The starting design is an antibody Fv with no settled position on its modelled target, glutathione peroxidase from Caldimonas brevitalea (possibly a single domain of it). Every structure and outcome here is a computed prediction, not a laboratory result.

Target: MPDRLSIDPKSPHHIAAVFQHEVAIRFNGKERFDVEEYCISEGWIRVPAGKTLDRKGKPLMIKLKGKVEASYK

Starting design: VH: EVQLVESGGGVVQPGGSLRLSCAVSGFTSSRYNLHWVRQAPGKGLDWVSLIRADNSKTYYADSVKGRFTISRDSSKNSLYLQMNSLRTEDTALYYCAKEFGWSSGRRPKLLQIWGQGTMVTVSS VL: DIQMTQSPSSLSASVGDRVTITCRASQSIDDDLNWYQQKPGKAPKLLIYVASTLNSGVPSRFSGSGSGTDFTLTISSLQPEDFATYYCQQSYSDTFTFGPGTKVDIK

Predicted complex (target, then binder):
Amino acid sequence: MPDRLSIDPKSPHHIAAVFQHEVAIRFNGKERFDVEEYCISEGWIRVPAGKTLDRKGKPLMIKLKGKVEASYK
Amino acid sequence: EVQLVESGGGVVQPGGSLRLSCAVSGFTSSRYNLHWVRQAPGKGLDWVSLIRADNSKTYYADSVKGRFTISRDSSKNSLYLQMNSLRTEDTALYYCAKEFGWSSGRRPKLLQIWGQGTMVTVSS
Amino acid sequence: DIQMTQSPSSLSASVGDRVTITCRASQSIDDDLNWYQQKPGKAPKLLIYVASTLNSGVPSRFSGSGSGTDFTLTISSLQPEDFATYYCQQSYSDTFTFGPGTKVDIK
């Protein structure tokens, strides 16, 4: 699994080949299903902040720091 | 592996009803946005319906709104399309399809994994 | 709903030709435009997403461009396996819409 991965195709961390597989992201030992970007070495995930929207009406994103594990399912 | 297998198609008269099923394997259906797309013989692709993973909210093409209902049964790992008040223009091969990705939100919305389809024929 | 149109509806071309297919949306869809290839008797196959990003395993002769309302799929040098029908699809709205398709035939 790459050290950093984003689902946003405009991100330099988007890797189309990885997304041919199911991906599991664990944060502090618990699988999460709302992760839009992660970095293992820096120890963070980027997730929506609930229902909060930014000025463009898109979900507000927050970065949570912790232990990140990524694997193919 | 990830597989989608449609069933429940058949021949029905106008005004009739059918329920299509999509058996999901290789992933948990409640974690992904799932779609129905149809294609009439010799015609183009026609998007029908979506059920979202994050809140199970449903969306429909205008042509089927009020007649078709998409649903999911997580215990059976299955997607359904209840079709009521069928019309001859509903005659088509019906595909179920999975959006790619592991989360909801701003990810690309695209249909990467498709089933083989189940044929629905509406004729008198 | 957002209406999608494609031009041409069909074309005939020879192997090695440069082929250009256009797609137009009834309103701005930013870059939320995908391209699919479909061969007879098969489910559609994703080629390009978000206007210009090639899906994994898609040959580099395929390219996509555009934003807003006008989009283009280009095949730089047509190959025998590229004879198929091509669809654009907007994903800007929660109610997806496909274009009517462009059939690419052997000349």

Numbering is sequential along each chain. Binder residues carry HC (heavy chain) or LC (light chain); all others are the target's. Each mutant is built on and compared with the baseline, the best design so far.

## HC F100V, S103H and R106L

These CDR-H3 positions have no defined contacts yet. Does the mutant bind more tightly than the baseline?

Prediction: No, binding is weaker. There is still no reliable pose, so contacts cannot explain why.

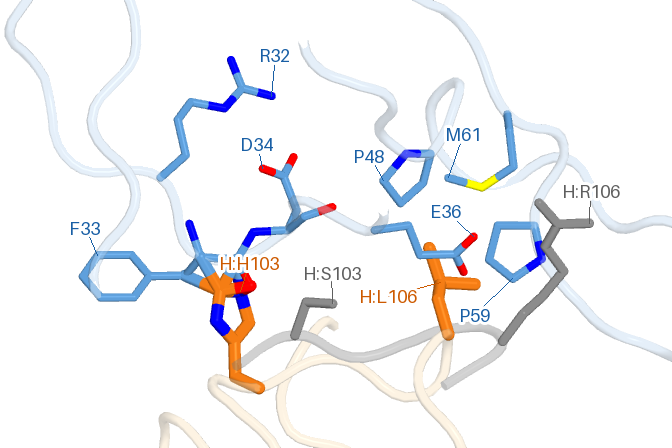
HC R106L and S103H near target F33, D34 and E36, with old side chains gray, new ones orange and target residues blue. Dashes in these pictures mark polar contacts in a single prediction; the text counts only contacts that most of the models share.

## HC G101F and R106S

Again, both CDR-H3 residues lack defined partners. What is the net effect on binding?

Prediction: A large gain, and this becomes the baseline. A pose emerges, with HC F101 against I7, H14 and F19, and HC S106 hydrogen-bonding to E36. An aromatic ring on a largely nonpolar patch and a hydroxyl beside a carboxylate plausibly anchor the loop together.

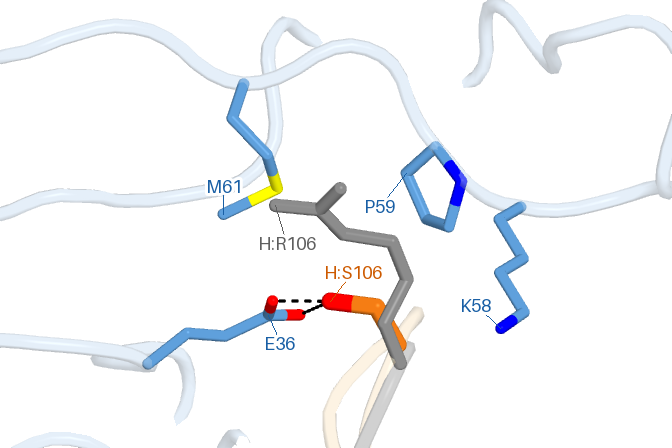
HC R106S with target E36, K58, P59 and M61.

## HC S106A and LC Y49W

HC S106 hydrogen-bonds to E36, while framework residue LC Y49 rests on P9 and H14 and hydrogen-bonds to the latter. Is the effect on affinity positive, negative or null?

Prediction: Strongly negative. The pose becomes uncertain again. Both substitutions remove a hydroxyl, and either loss, or tryptophan's bulk, could be responsible.

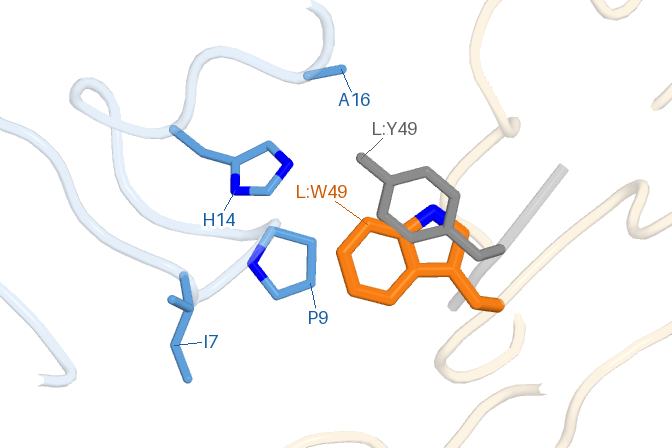
LC Y49W with target I7, P9, H14 and A16.

## HC G105I and R107G

In CDR-H3, the backbone of HC G105 hydrogen-bonds to E36, and HC R107 only grazes I7. What outcome would you anticipate?

Prediction: Improved binding, so both substitutions carry forward. HC I105 keeps the backbone bond and adds packing against E36, P48, P59 and M61, while HC G107 makes little contact. Added nonpolar burial may help, as may shedding an underused arginine.

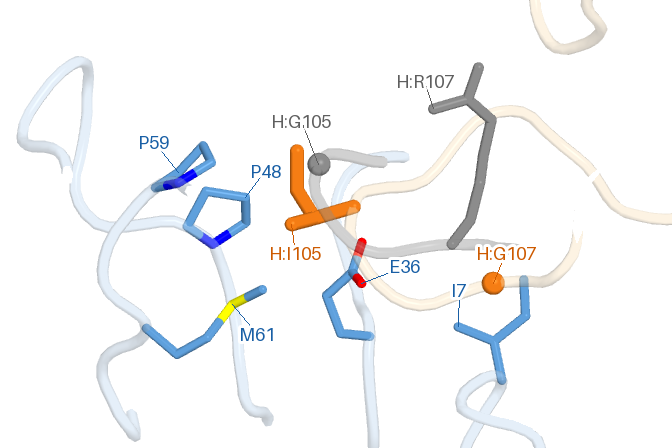
HC G105I and R107G with target I7, E36, P48, P59 and M61.

## HC N33D, F100Q and S103P

HC F100 lies against F19 and Q20; HC N33, in CDR-H1, and HC S103 have no lasting contact. Does this mutant bind more tightly?

Prediction: Yes, and it becomes the baseline. The pose shifts. HC P103 nestles among I7, F19, V23 and I25, with backbone hydrogen bonds to D34 and V35. HC Q100 hydrogen-bonds to Q20, HC F101 bonds backbone to backbone with F19, and HC D33 stays uninvolved. Proline may stiffen the loop while filling a hydrophobic site, though the three substitutions cannot be separated.

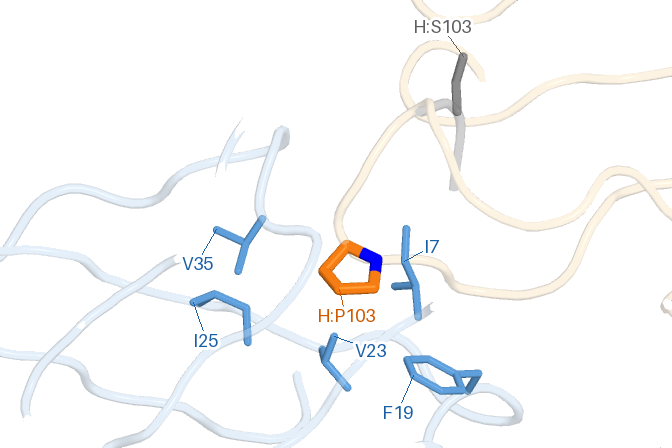
HC S103P with target I7, F19, V23, I25 and V35, the old binder laid onto the new pose.

## HC T28R and LC T53Y

HC T28, in CDR-H1, brushes E22, and LC T53, in CDR-L2, sits on P9. What is the net effect on binding?

Prediction: Essentially none, and the baseline stands. HC R28 forms salt bridges with E22 and E31 but approaches the positive K73. LC Y53 touches P9 and K10, while LC Y49 loses its packing on H14. Gains and costs may cancel.

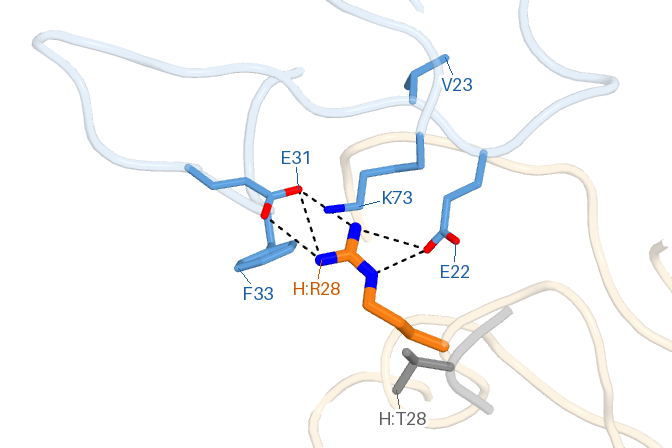
HC T28R with target E22, E31 and K73.

## HC F101V and P103L

HC F101 packs along Q20, H21 and E22 and bonds to the F19 backbone; HC P103 fills the hydrophobic site. Is the effect on affinity positive, negative or null?

Prediction: Negative. HC L103 reaches further, to L5 and Y38, but lacks proline's backbone bonds, and HC V101 merely skims F19. Extra nonpolar contact apparently cannot make up for the lost bonds and ring packing.

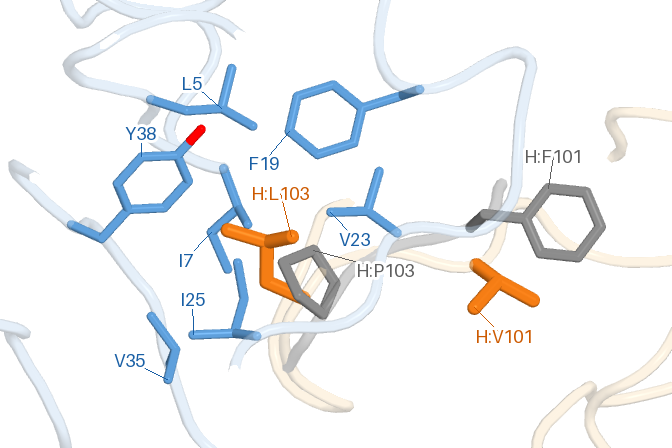
HC P103L and F101V with target L5, I7, F19, V23, I25 and Y38.

## HC Q112N and LC F96W

HC Q112, in CDR-H3, hydrogen-bonds to Q20; LC F96, in CDR-L3, has no stable target contact. What would you expect for binding?

Prediction: A steep decline. Neither new residue engages the target, and the bonds from HC Q100 to Q20 and HC F101 to F19 disappear. Asparagine may be too short, or tryptophan may disturb the loop indirectly.

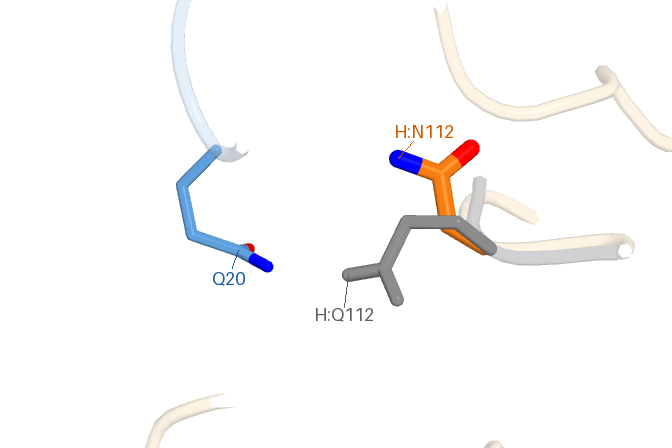
HC Q112N with target Q20.

## HC P103T and I105G

HC P103 occupies the hydrophobic site, while HC I105, in the current pose, only brushes F33. Does the mutant bind more tightly?

Prediction: No, binding is much weaker. The pose moves, both new residues make only glancing contact, and the bonds from HC Q100 to Q20 and HC F101 to F19 break. A more polar, flexible loop probably fits this site poorly.

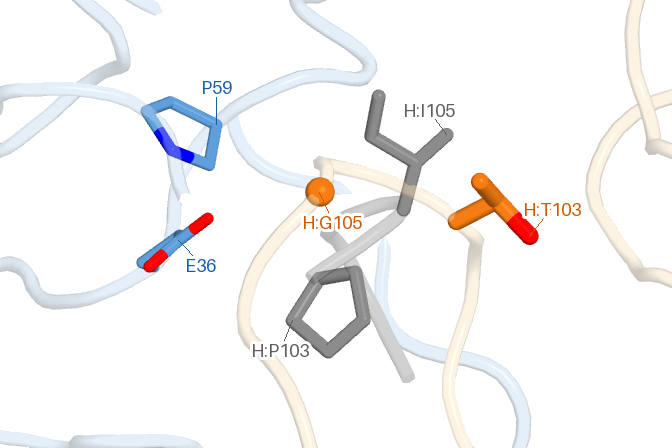
HC P103T and I105G with target E36 and P59, the old binder laid onto the new pose.

## HC Q100F, F101G and S104G

HC Q100 bonds to Q20, HC F101 lines the stretch from F19 to E22, and HC S104 touches D34. What is the net effect on binding?

Prediction: A large loss. In a shifted pose, HC F100 takes up I7, H14 and F19, while HC W102 leaves H14 and HC P103 leaves I7. The glycines contribute little contact. Moving the ring one position appears to put the loop out of register.

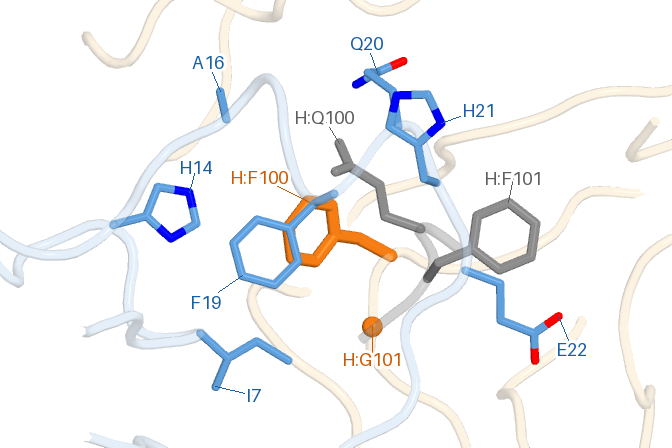
HC Q100F and F101G with target I7, H14, F19 and Q20.

## HC Y32W and S104R

HC Y32, in CDR-H1, packs against E22 and hydrogen-bonds to it; HC S104 rests against D34. Is the effect on affinity positive, negative or null?

Prediction: Strongly negative. HC W32 keeps the packing without the bond. HC R104 bonds to the F33 backbone but forms no salt bridge, and HC P103 loses V23. The missing hydroxyl or the added bulk may be the cost.

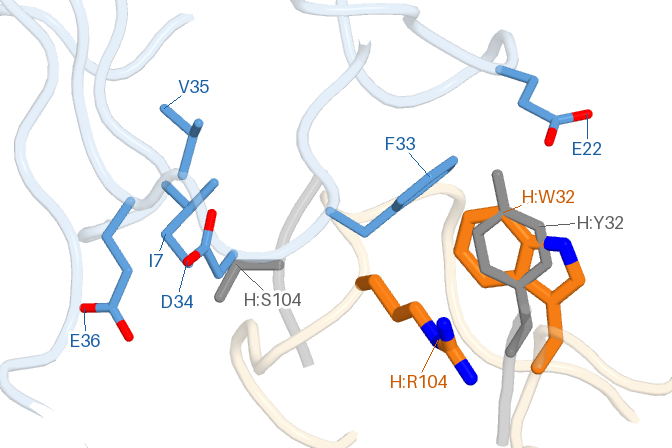
HC S104R and Y32W with target E22, F33, D34 and E36.

## HC F101G and I105P

HC F101 contacts F19 through E22, and HC I105 grazes F33. What outcome would you anticipate?

Prediction: A decline in binding. HC P105 still grazes F33, but HC G101 only skims E22, HC P103 loses F19, and HC Q100 loses its bond to Q20. Every mutant that removes this ring fares worse, suggesting that it supports its neighbours, although it is never changed alone.

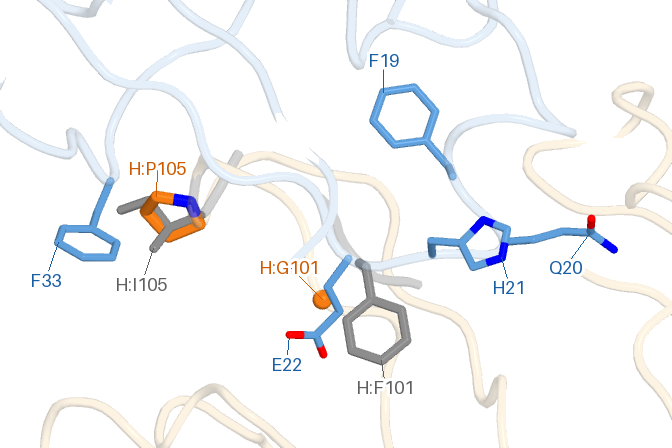
HC F101G and I105P with target F19, Q20, H21, E22 and F33.

## LC T53L and S56L

In CDR-L2, LC T53 touches P9, and LC S56 lies against helical A16, A17 and Q20. Does this mutant bind more tightly?

Prediction: No, it binds far more weakly. LC L53 retains P9, but LC L56 loses A16 and LC Y49 slips off P9. Leucine may crowd the helix, though such modest changes hardly explain so large a drop.

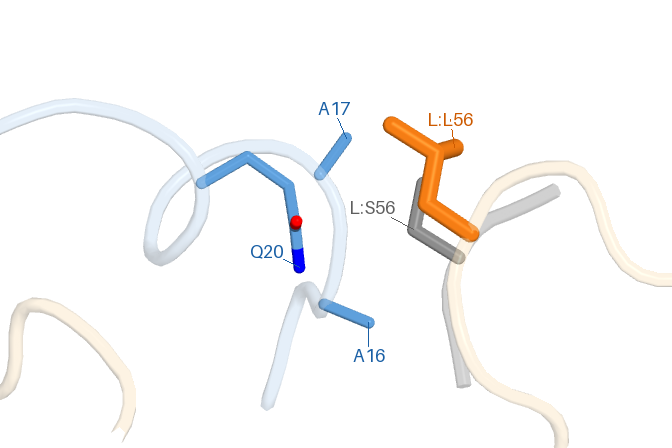
LC S56L with target A16, A17 and Q20.

## HC R31W with LC Y49H and T53I

HC R31, in CDR-H1, rests on F33. LC Y49 and LC T53 both touch P9, and the tyrosine also packs against and bonds to H14. What is the net effect on binding?

Prediction: A large loss. HC W31 spreads over E22, F33 and K73, and LC H49 and LC I53 keep P9. However, position 49 loses H14, the pose shifts, and HC F101 moves off Q20. The light chain's hold on H14 may help orient the binder.

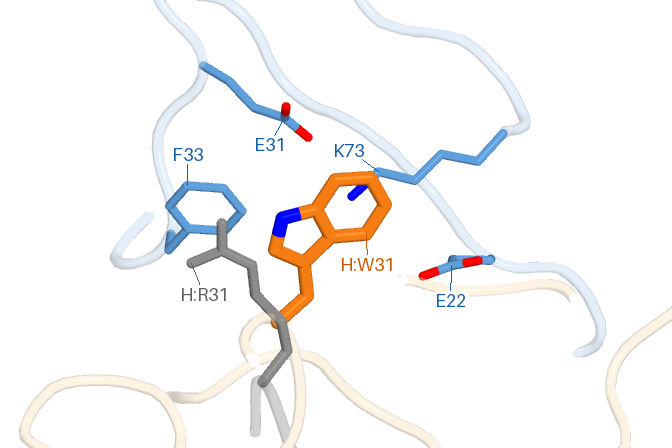
HC R31W with target E22, E31, F33 and K73.

## HC Q100I and G107Y

HC Q100 hydrogen-bonds to Q20, and HC G107 lightly touches I7. Is the effect on affinity positive, negative or null?

Prediction: Strongly negative. HC I100 trades the bond for packing on F19, and HC Y107 finds no lasting partner. Position 100 may need a polar side chain, or the loop may need glycine's freedom at 107.

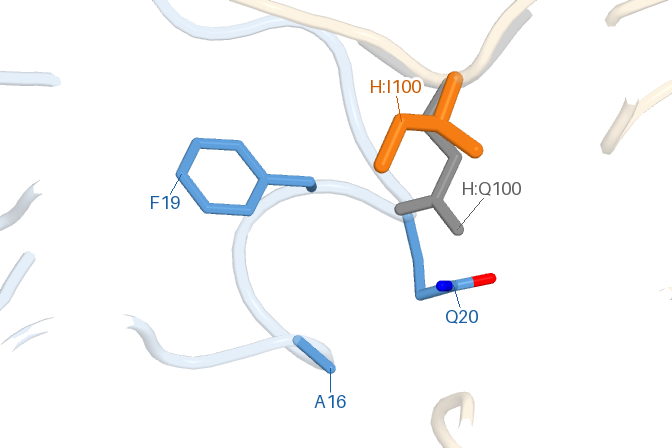
HC Q100I with target A16, F19 and Q20.

## What this target wants

The best design carries HC N33D, F100Q, G101F, S103P, G105I, R106S and R107G. It has a confidently modelled interface and is predicted to bind far better than the start.

Final design: VH: EVQLVESGGGVVQPGGSLRLSCAVSGFTSSRYDLHWVRQAPGKGLDWVSLIRADNSKTYYADSVKGRFTISRDSSKNSLYLQMNSLRTEDTALYYCAKEQFWPSISGPKLLQIWGQGTMVTVSS VL: DIQMTQSPSSLSASVGDRVTITCRASQSIDDDLNWYQQKPGKAPKLLIYVASTLNSGVPSRFSGSGSGTDFTLTISSLQPEDFATYYCQQSYSDTFTFGPGTKVDIK

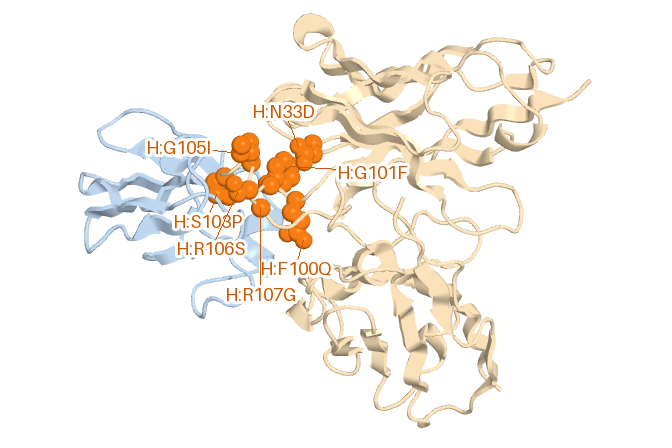
The final complex, with the target pale blue, the binder pale orange and side chains that differ from the start as orange spheres.

The predictions favor a hydrophobic CDR-H3 core: an aromatic HC F101 along Q20 to E22, HC W102 on I7, H14 and F19, and a compact, rigid HC P103 among I7, F19, V23 and I25. Around it they favor polar partners: the amides of HC Q100 and HC Q112 for Q20, and the hydroxyls of HC Y32 for E22, HC S106 for E36 and LC Y49 for H14. A small LC S56 fits against the helix, and LC D31 forms a salt bridge with K10.

They disfavor removing the rings at HC 101 and 103, giving up those hydrogen bonds, or adding bulk at HC 104, HC 107 and LC 56. Since substitutions always come in groups, these preferences are inferences, but extra contacts repeatedly bring no predicted gain when the core is disturbed.